# Shaping a nanobody against a TrmB-domain protein

The target is a bacterial protein containing a TrmB-type transcription regulator N-terminal domain. The sequence here may cover only one domain.

Target: MTNNCGLFQRKKPITTDYDRLPFEEKEILLYLLDNEKISRKEVLGLLGVKETKAKELFNSLIKKGLIERKGKGRSTYYVLKNGDSNE

Starting nanobody: EVQLVESGGGLVQAGGSLRLSCAASGFTSYILFDTWYRQAPGKEREWVAAISDDGITRYADSVKGRFTISRDNSKNTVYLQMNSLKPEDTAVYYCNVWSLDSSGRNRQYWGQGTQVTVSS

The site centres on a target helix that carries the nonpolar L29, L30 and L33 beside the charged K26 and E27. Target R20 and L21 lie in a nearby loop, and another part of the site runs from K63 and K64, at a helix end, to L66.

Numbering is sequential along each chain and follows no antibody scheme. All structures and changes in binding are computational predictions, unconfirmed by experiment. Each candidate adds mutations to the incumbent, the best nanobody so far, and replaces it only by ranking better.

## CDR1 and CDR2 along the target helix

What does G26L+S52T do, with one mutation in CDR1 and one in CDR2?

Prediction: It ranks better and becomes the incumbent. Binder S52 has no stable partner, whereas threonine, with its extra methyl group, rests against target L30. Binder position 26 makes no lasting contact before or after. The nanobody shifts, moving its L32 from target K26 to L66 and letting its N106 hydrogen-bond to the backbone of target G65. The threonine's new packing is a plausible cause, but neither mutation is tested alone.

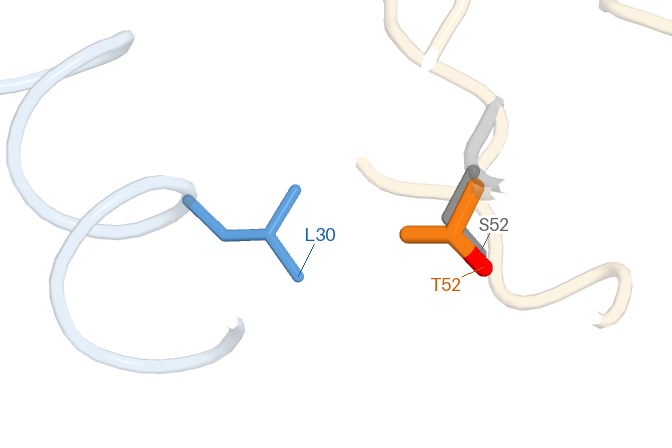
Binder S52T beside target L30, with the old side chain gray, the new one orange and target residues blue. Dashes in these pictures mark polar contacts in a single prediction; the text follows the consensus of the predictions, so the two can differ.

How does L26A+F27W fare at the start of CDR1?

Prediction: It ranks about the same, so the incumbent stays. Binder F27 only grazes target I14, while the larger tryptophan lies against target R10 in a shifted pose. Binder position 26 still has no steady partner. Aromatic rings can pair well with arginine, but a new contact need not bring a net gain.

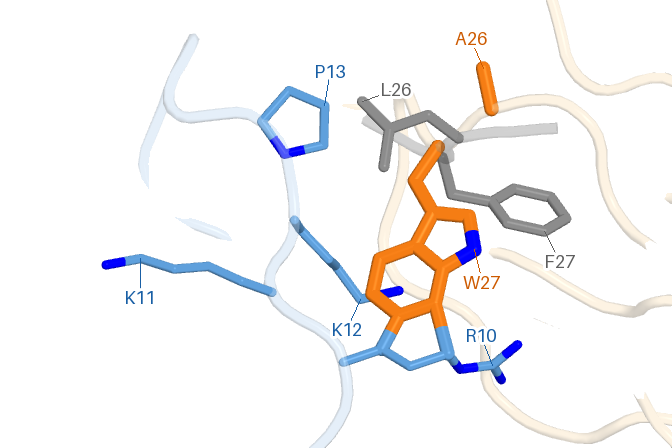
Binder L26A+F27W near target R10, K11, K12 and P13, with the old binder overlaid on the new pose.

What follows from S29N+F33Y, also in CDR1?

Prediction: The candidate ranks worse. Binder position 29 has no stable contact in either form. Binder F33 sits against target L29 and L33; tyrosine keeps these, adds target L30 and hydrogen-bonds to its backbone as the pose moves. These contacts do not explain the decline, though placing a hydroxyl among leucines may cost more than the bond repays.

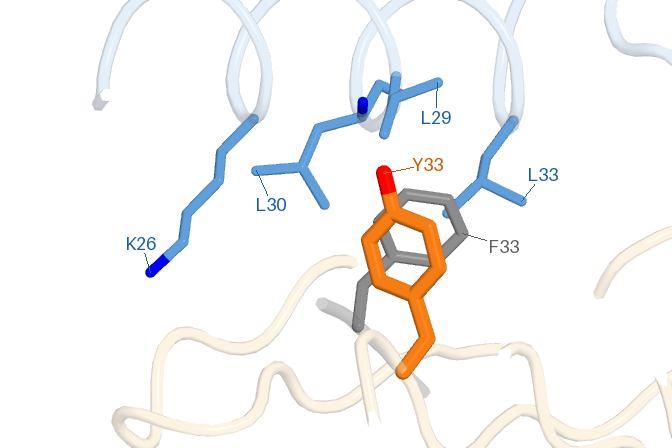
Binder F33Y among target K26, L29, L30 and L33.

What happens with T35L alone, at the end of CDR1?

Prediction: This one ranks better and is carried forward. Both side chains touch target L33, but leucine is longer and wholly nonpolar, which probably suits that neighbour. The pose adjusts so that binder F33 reaches target L30 and binder W98 reaches target L29 and L33. Although binder N106 loses its bond to target G65, the hydrophobic centre appears more fully packed.

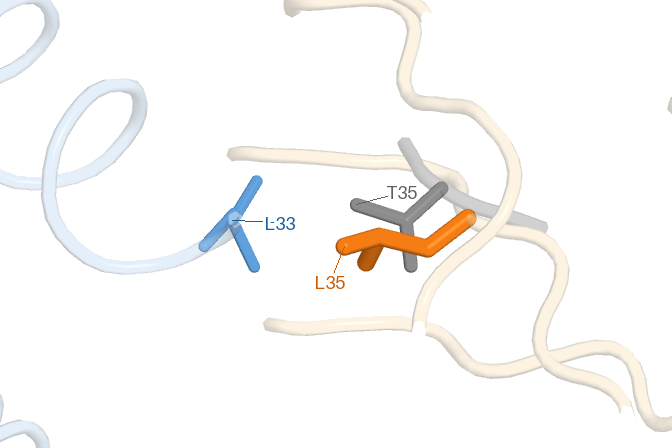
Binder T35L next to target L33.

## CDR3 and the hydrophobic centre

Where does W98L+N106L land, with both mutations in CDR3?

Prediction: It ranks far worse. Binder W98 spans target L29, L33, L66 and L80, while the smaller leucine holds none of them steadily. Binder L106 still touches target L66 but lacks the backbone-to-backbone hydrogen bond that N106 makes with target K64. Since leucine has the same backbone groups, that loss probably reflects a displaced loop. Either mutation could be responsible.

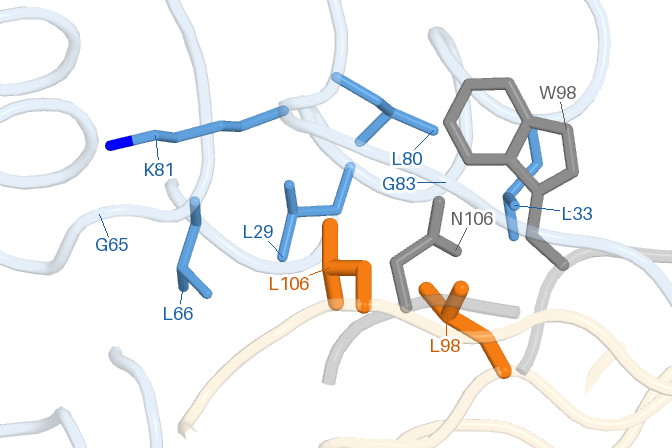
Binder W98L+N106L amid target residues including L29, L33, L66 and L80.

What about D53F+N106L, in CDR2 and CDR3?

Prediction: This pair also ranks far worse. Binder D53 forms a salt bridge with target K26, which the uncharged phenylalanine gives up for contact with target D19. Binder position 106 switches its backbone hydrogen bond from target K64 to G83, and binder L32 leaves target L21 and L66. The new contacts apparently cannot make up for the old arrangement.

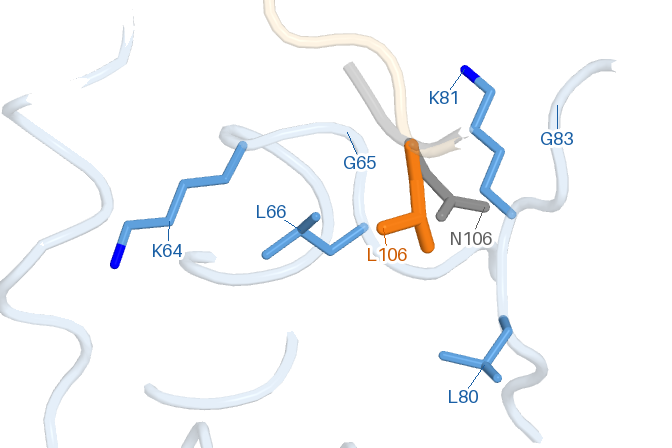
Binder N106L near target K64, G65, L66, L80, K81 and G83.

How does Y30P+N106L, in CDR1 and CDR3, compare with the incumbent?

Prediction: It ranks far worse, and the nanobody cannot be placed reliably. In the incumbent, binder Y30 lies against target D19 and R20, and binder N106 engages target K64 and L66. Proline removes the aromatic ring and constrains the backbone, so it may distort CDR1, but there are no dependable new contacts to check this against.

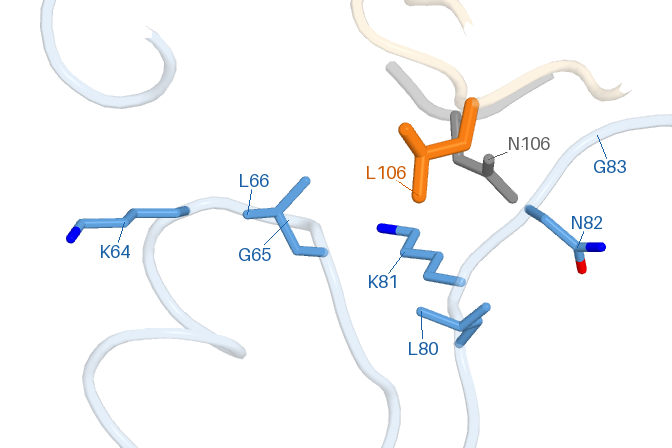
Binder N106L with target residues including K64, L66, L80 and K81.

What comes of F33I+N106F, which takes a ring out of CDR1 and puts one into CDR3?

Prediction: The result ranks far worse. Binder F33 covers target K26, L29 and L30, while isoleucine reaches only L29. Binder F106 stays against target L66 without the bond to K64, and binder R105 loses its hydrogen bond to the backbone of target K63. Thinner packing and a displaced CDR3 may both contribute.

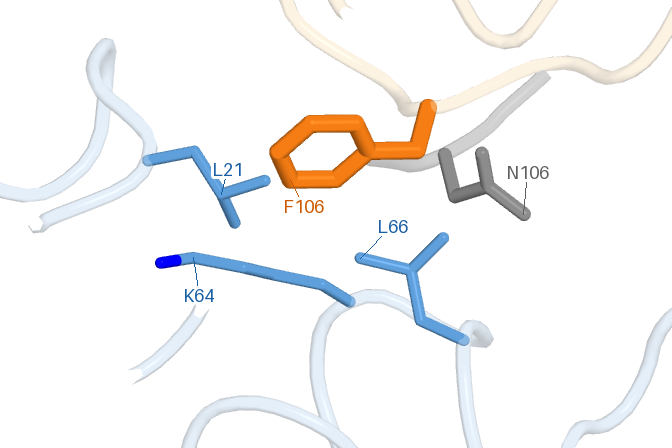
Binder N106F near target L21, K64 and L66, with the old binder superimposed on the new pose.

What does F33R do on its own?

Prediction: It ranks far worse, with no trustworthy pose. Arginine puts a positive charge where the binder's ring meets target L29, L30 and the positively charged K26. Burying that charge near a like one is probably costly, although no modelled contacts confirm it.

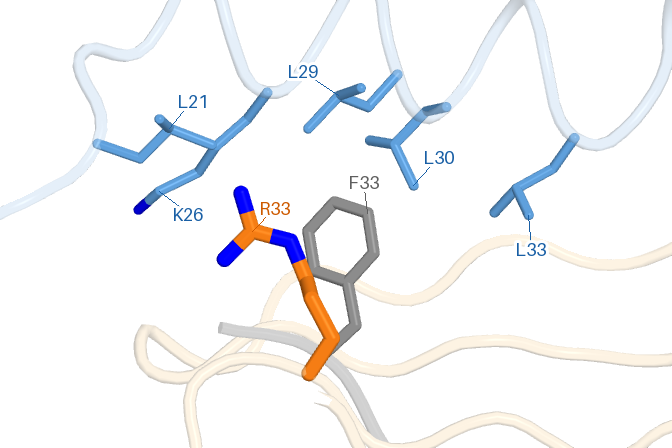
Binder F33R overlaid on the earlier design's pose, among target L21, K26, L29, L30 and L33.

How does L35T+N106L turn out, pairing the original CDR1 threonine with a CDR3 leucine?

Prediction: Against the incumbent, it ranks far worse. The pose moves, leaving binder T35 only brushing target L33 and binder L106 skimming target G65, L66, K81 and N82, with no bond to K64. Every candidate that replaces binder N106 has fallen sharply, which suggests that it matters, but each carries another mutation too.

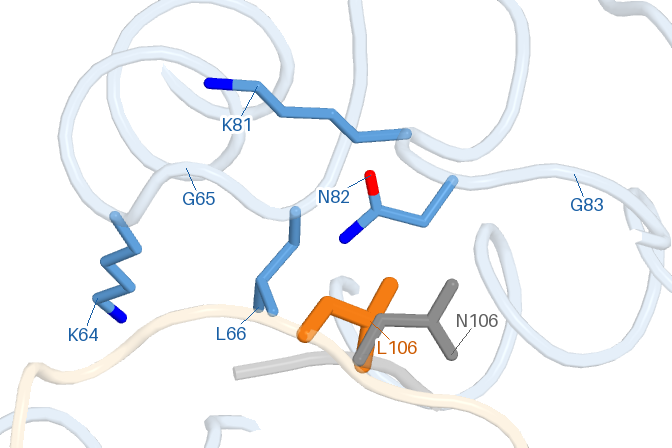
Binder N106L beside target K64, G65, L66, K81, N82 and G83.

And L35T+T52S, which restores starting residues in CDR1 and CDR2?

Prediction: The double reversal ranks far worse. Binder position 35 loses its hold on target L33, and position 52 its hold on target L30. Binder W98 also slips off target L29 and L33. This mirrors the earlier effect of T35L and suggests that the leucine helps seat the tryptophan, though the share owed to T52S is unresolved.

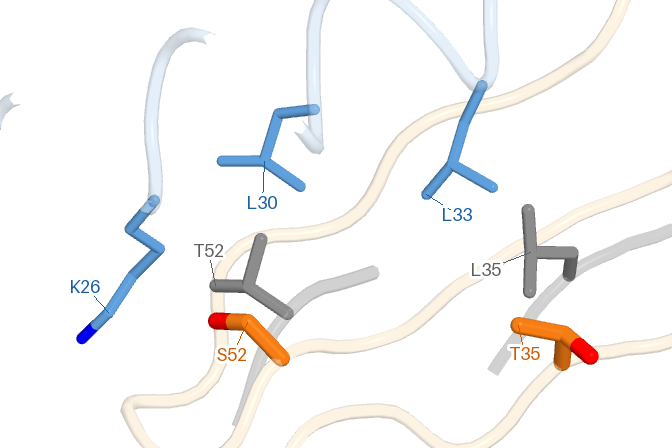
Binder L35T+T52S with target K26, L30 and L33.

## The polar rim and flanking loops

What is the effect of Y30H in CDR1?

Prediction: The ranking is essentially unchanged, and the incumbent keeps its tyrosine. Binder Y30 touches target D19 and R20, while histidine touches only D19. Elsewhere, binder R107 stops packing against target D84. A smaller polar ring seems adequate at this charged edge.

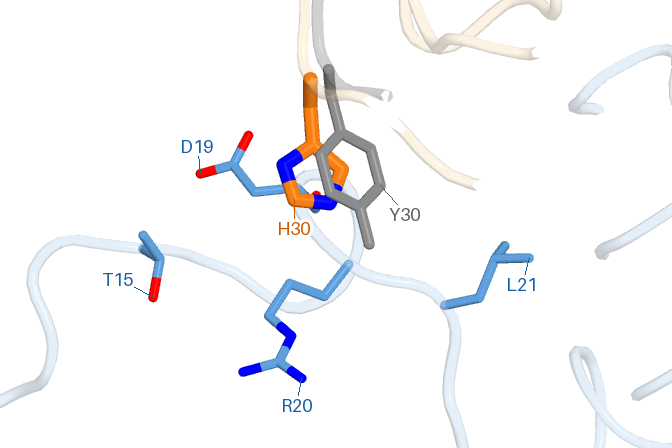
Binder Y30H near target T15, D19, R20 and L21.

What happens when D54Y+R105I removes a charge from both CDR2 and CDR3?

Prediction: The candidate ranks far worse. Binder D54 has a salt bridge to target K26, which tyrosine merely grazes. Binder I105 rests on target K64 but lacks arginine's hydrogen bond to the K63 backbone, and binder W98 leaves target L29 and L33. Removing the arginine might ease repulsion from nearby target K81, but the losses appear to outweigh any relief.

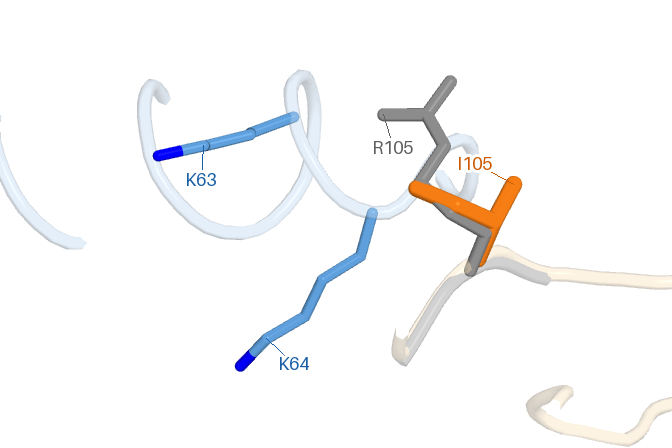
Binder R105I beside target K63 and K64, with the old binder overlaid on the new pose.

How does L32A+R107K fare, trimming side chains in CDR1 and CDR3?

Prediction: It ranks better and takes over as the incumbent. Binder A32 keeps leucine's contact with target L21 but not with L66. Binder K107 gives up arginine's salt bridge to target D84 and only brushes E87. The gains lie elsewhere: binder Y30 hydrogen-bonds to the backbone of target L21, binder T52 meets target K26, and framework N76 meets target R10. A smaller residue 32 may let CDR1 settle closer, but the two mutations cannot be separated.

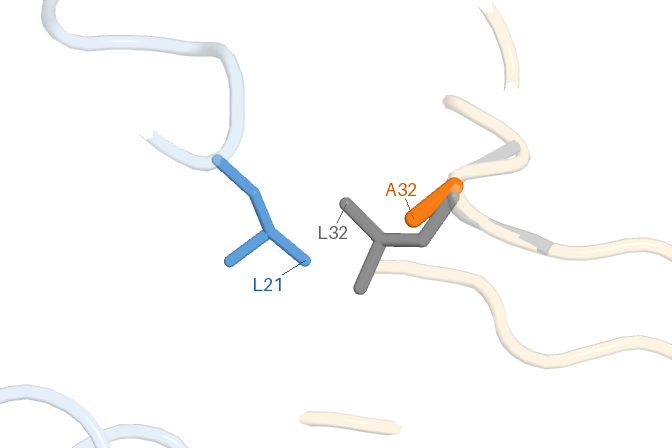
Binder L32A next to target L21, with the old binder superimposed on the new pose.

Where does S29A+Y109F rank, with a hydroxyl removed from both CDR1 and CDR3?

Prediction: It ranks about level with the incumbent and is not kept. Binder position 29 loses a glancing touch on target K11, position 109 no longer rests on target N86, and binder N76 stops packing against target R10. These peripheral contacts seem to count for little.

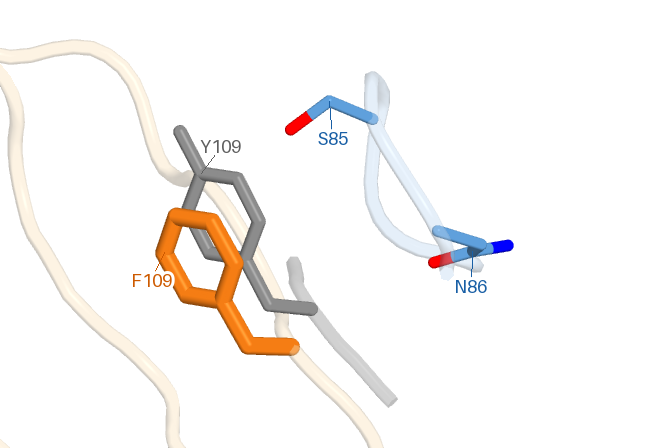
Binder Y109F beside target S85 and N86.

What does T28S+D53S do, placing serines in CDR1 and CDR2?

Prediction: It ranks far worse. Binder position 28 loses only a faint contact with target K11, while position 53 trades its salt bridge to target K26 for a hydrogen bond to D19. In the shifted pose, binder Y30 loses its contacts with target R20 and L21, and binder A32 moves from target L21 to Y18. The lost charge is the likelier cause, consistent with the D53F candidate, though neither isolates it.

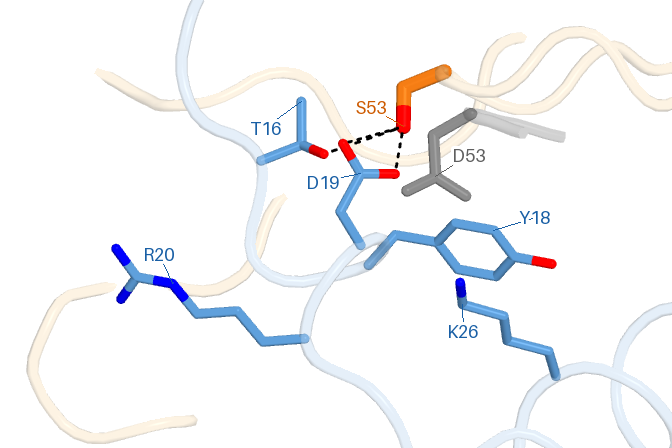
Binder D53S among target T16, Y18, D19, R20 and K26.

## What this target wants from a binder

The best design carries G26L+L32A+T35L+S52T+R107K. It ranks far better than the start in predicted binding, and its interface is modelled with moderate confidence.

Final nanobody: EVQLVESGGGLVQAGGSLRLSCAASLFTSYIAFDLWYRQAPGKEREWVAAITDDGITRYADSVKGRFTISRDNSKNTVYLQMNSLKPEDTAVYYCNVWSLDSSGRNKQYWGQGTQVTVSS

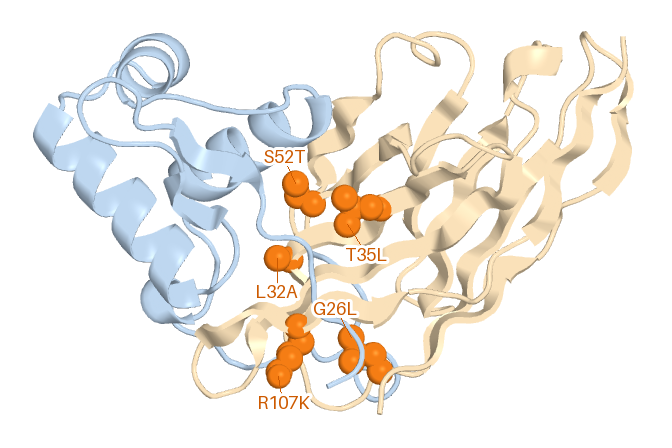
The whole final complex, with the target pale blue, the binder pale orange and side chains that differ from the start as orange spheres.

The predictions favor nonpolar cover for target L29, L30 and L33: phenylalanine at binder position 33, leucine at 35 and tryptophan at 98, with threonine at 52 and framework W47 alongside. Single mutations support F33 and L35, while the case for W98 and T52 rests on paired changes.

Around that centre, they favor polar partners. Binder D53 and D54 pair with target K26, and the untested binder R58 pairs with target E27. Binder R105 and N106 hydrogen-bond to the target backbone at K63 and K64. At the edge, binder position 30 accepts tyrosine or histidine, and alanine suffices at 32, at least together with K107. The binder also tolerates L26A+F27W and S29A+Y109F.

The predictions disfavor a positive charge at binder position 33 and threonine at 35. With less certainty about each mutation's share, they also disfavor tyrosine or isoleucine at 33, proline at 30, shrinking W98, neutralizing either CDR2 aspartate, and hydrophobic replacements at 105 or 106.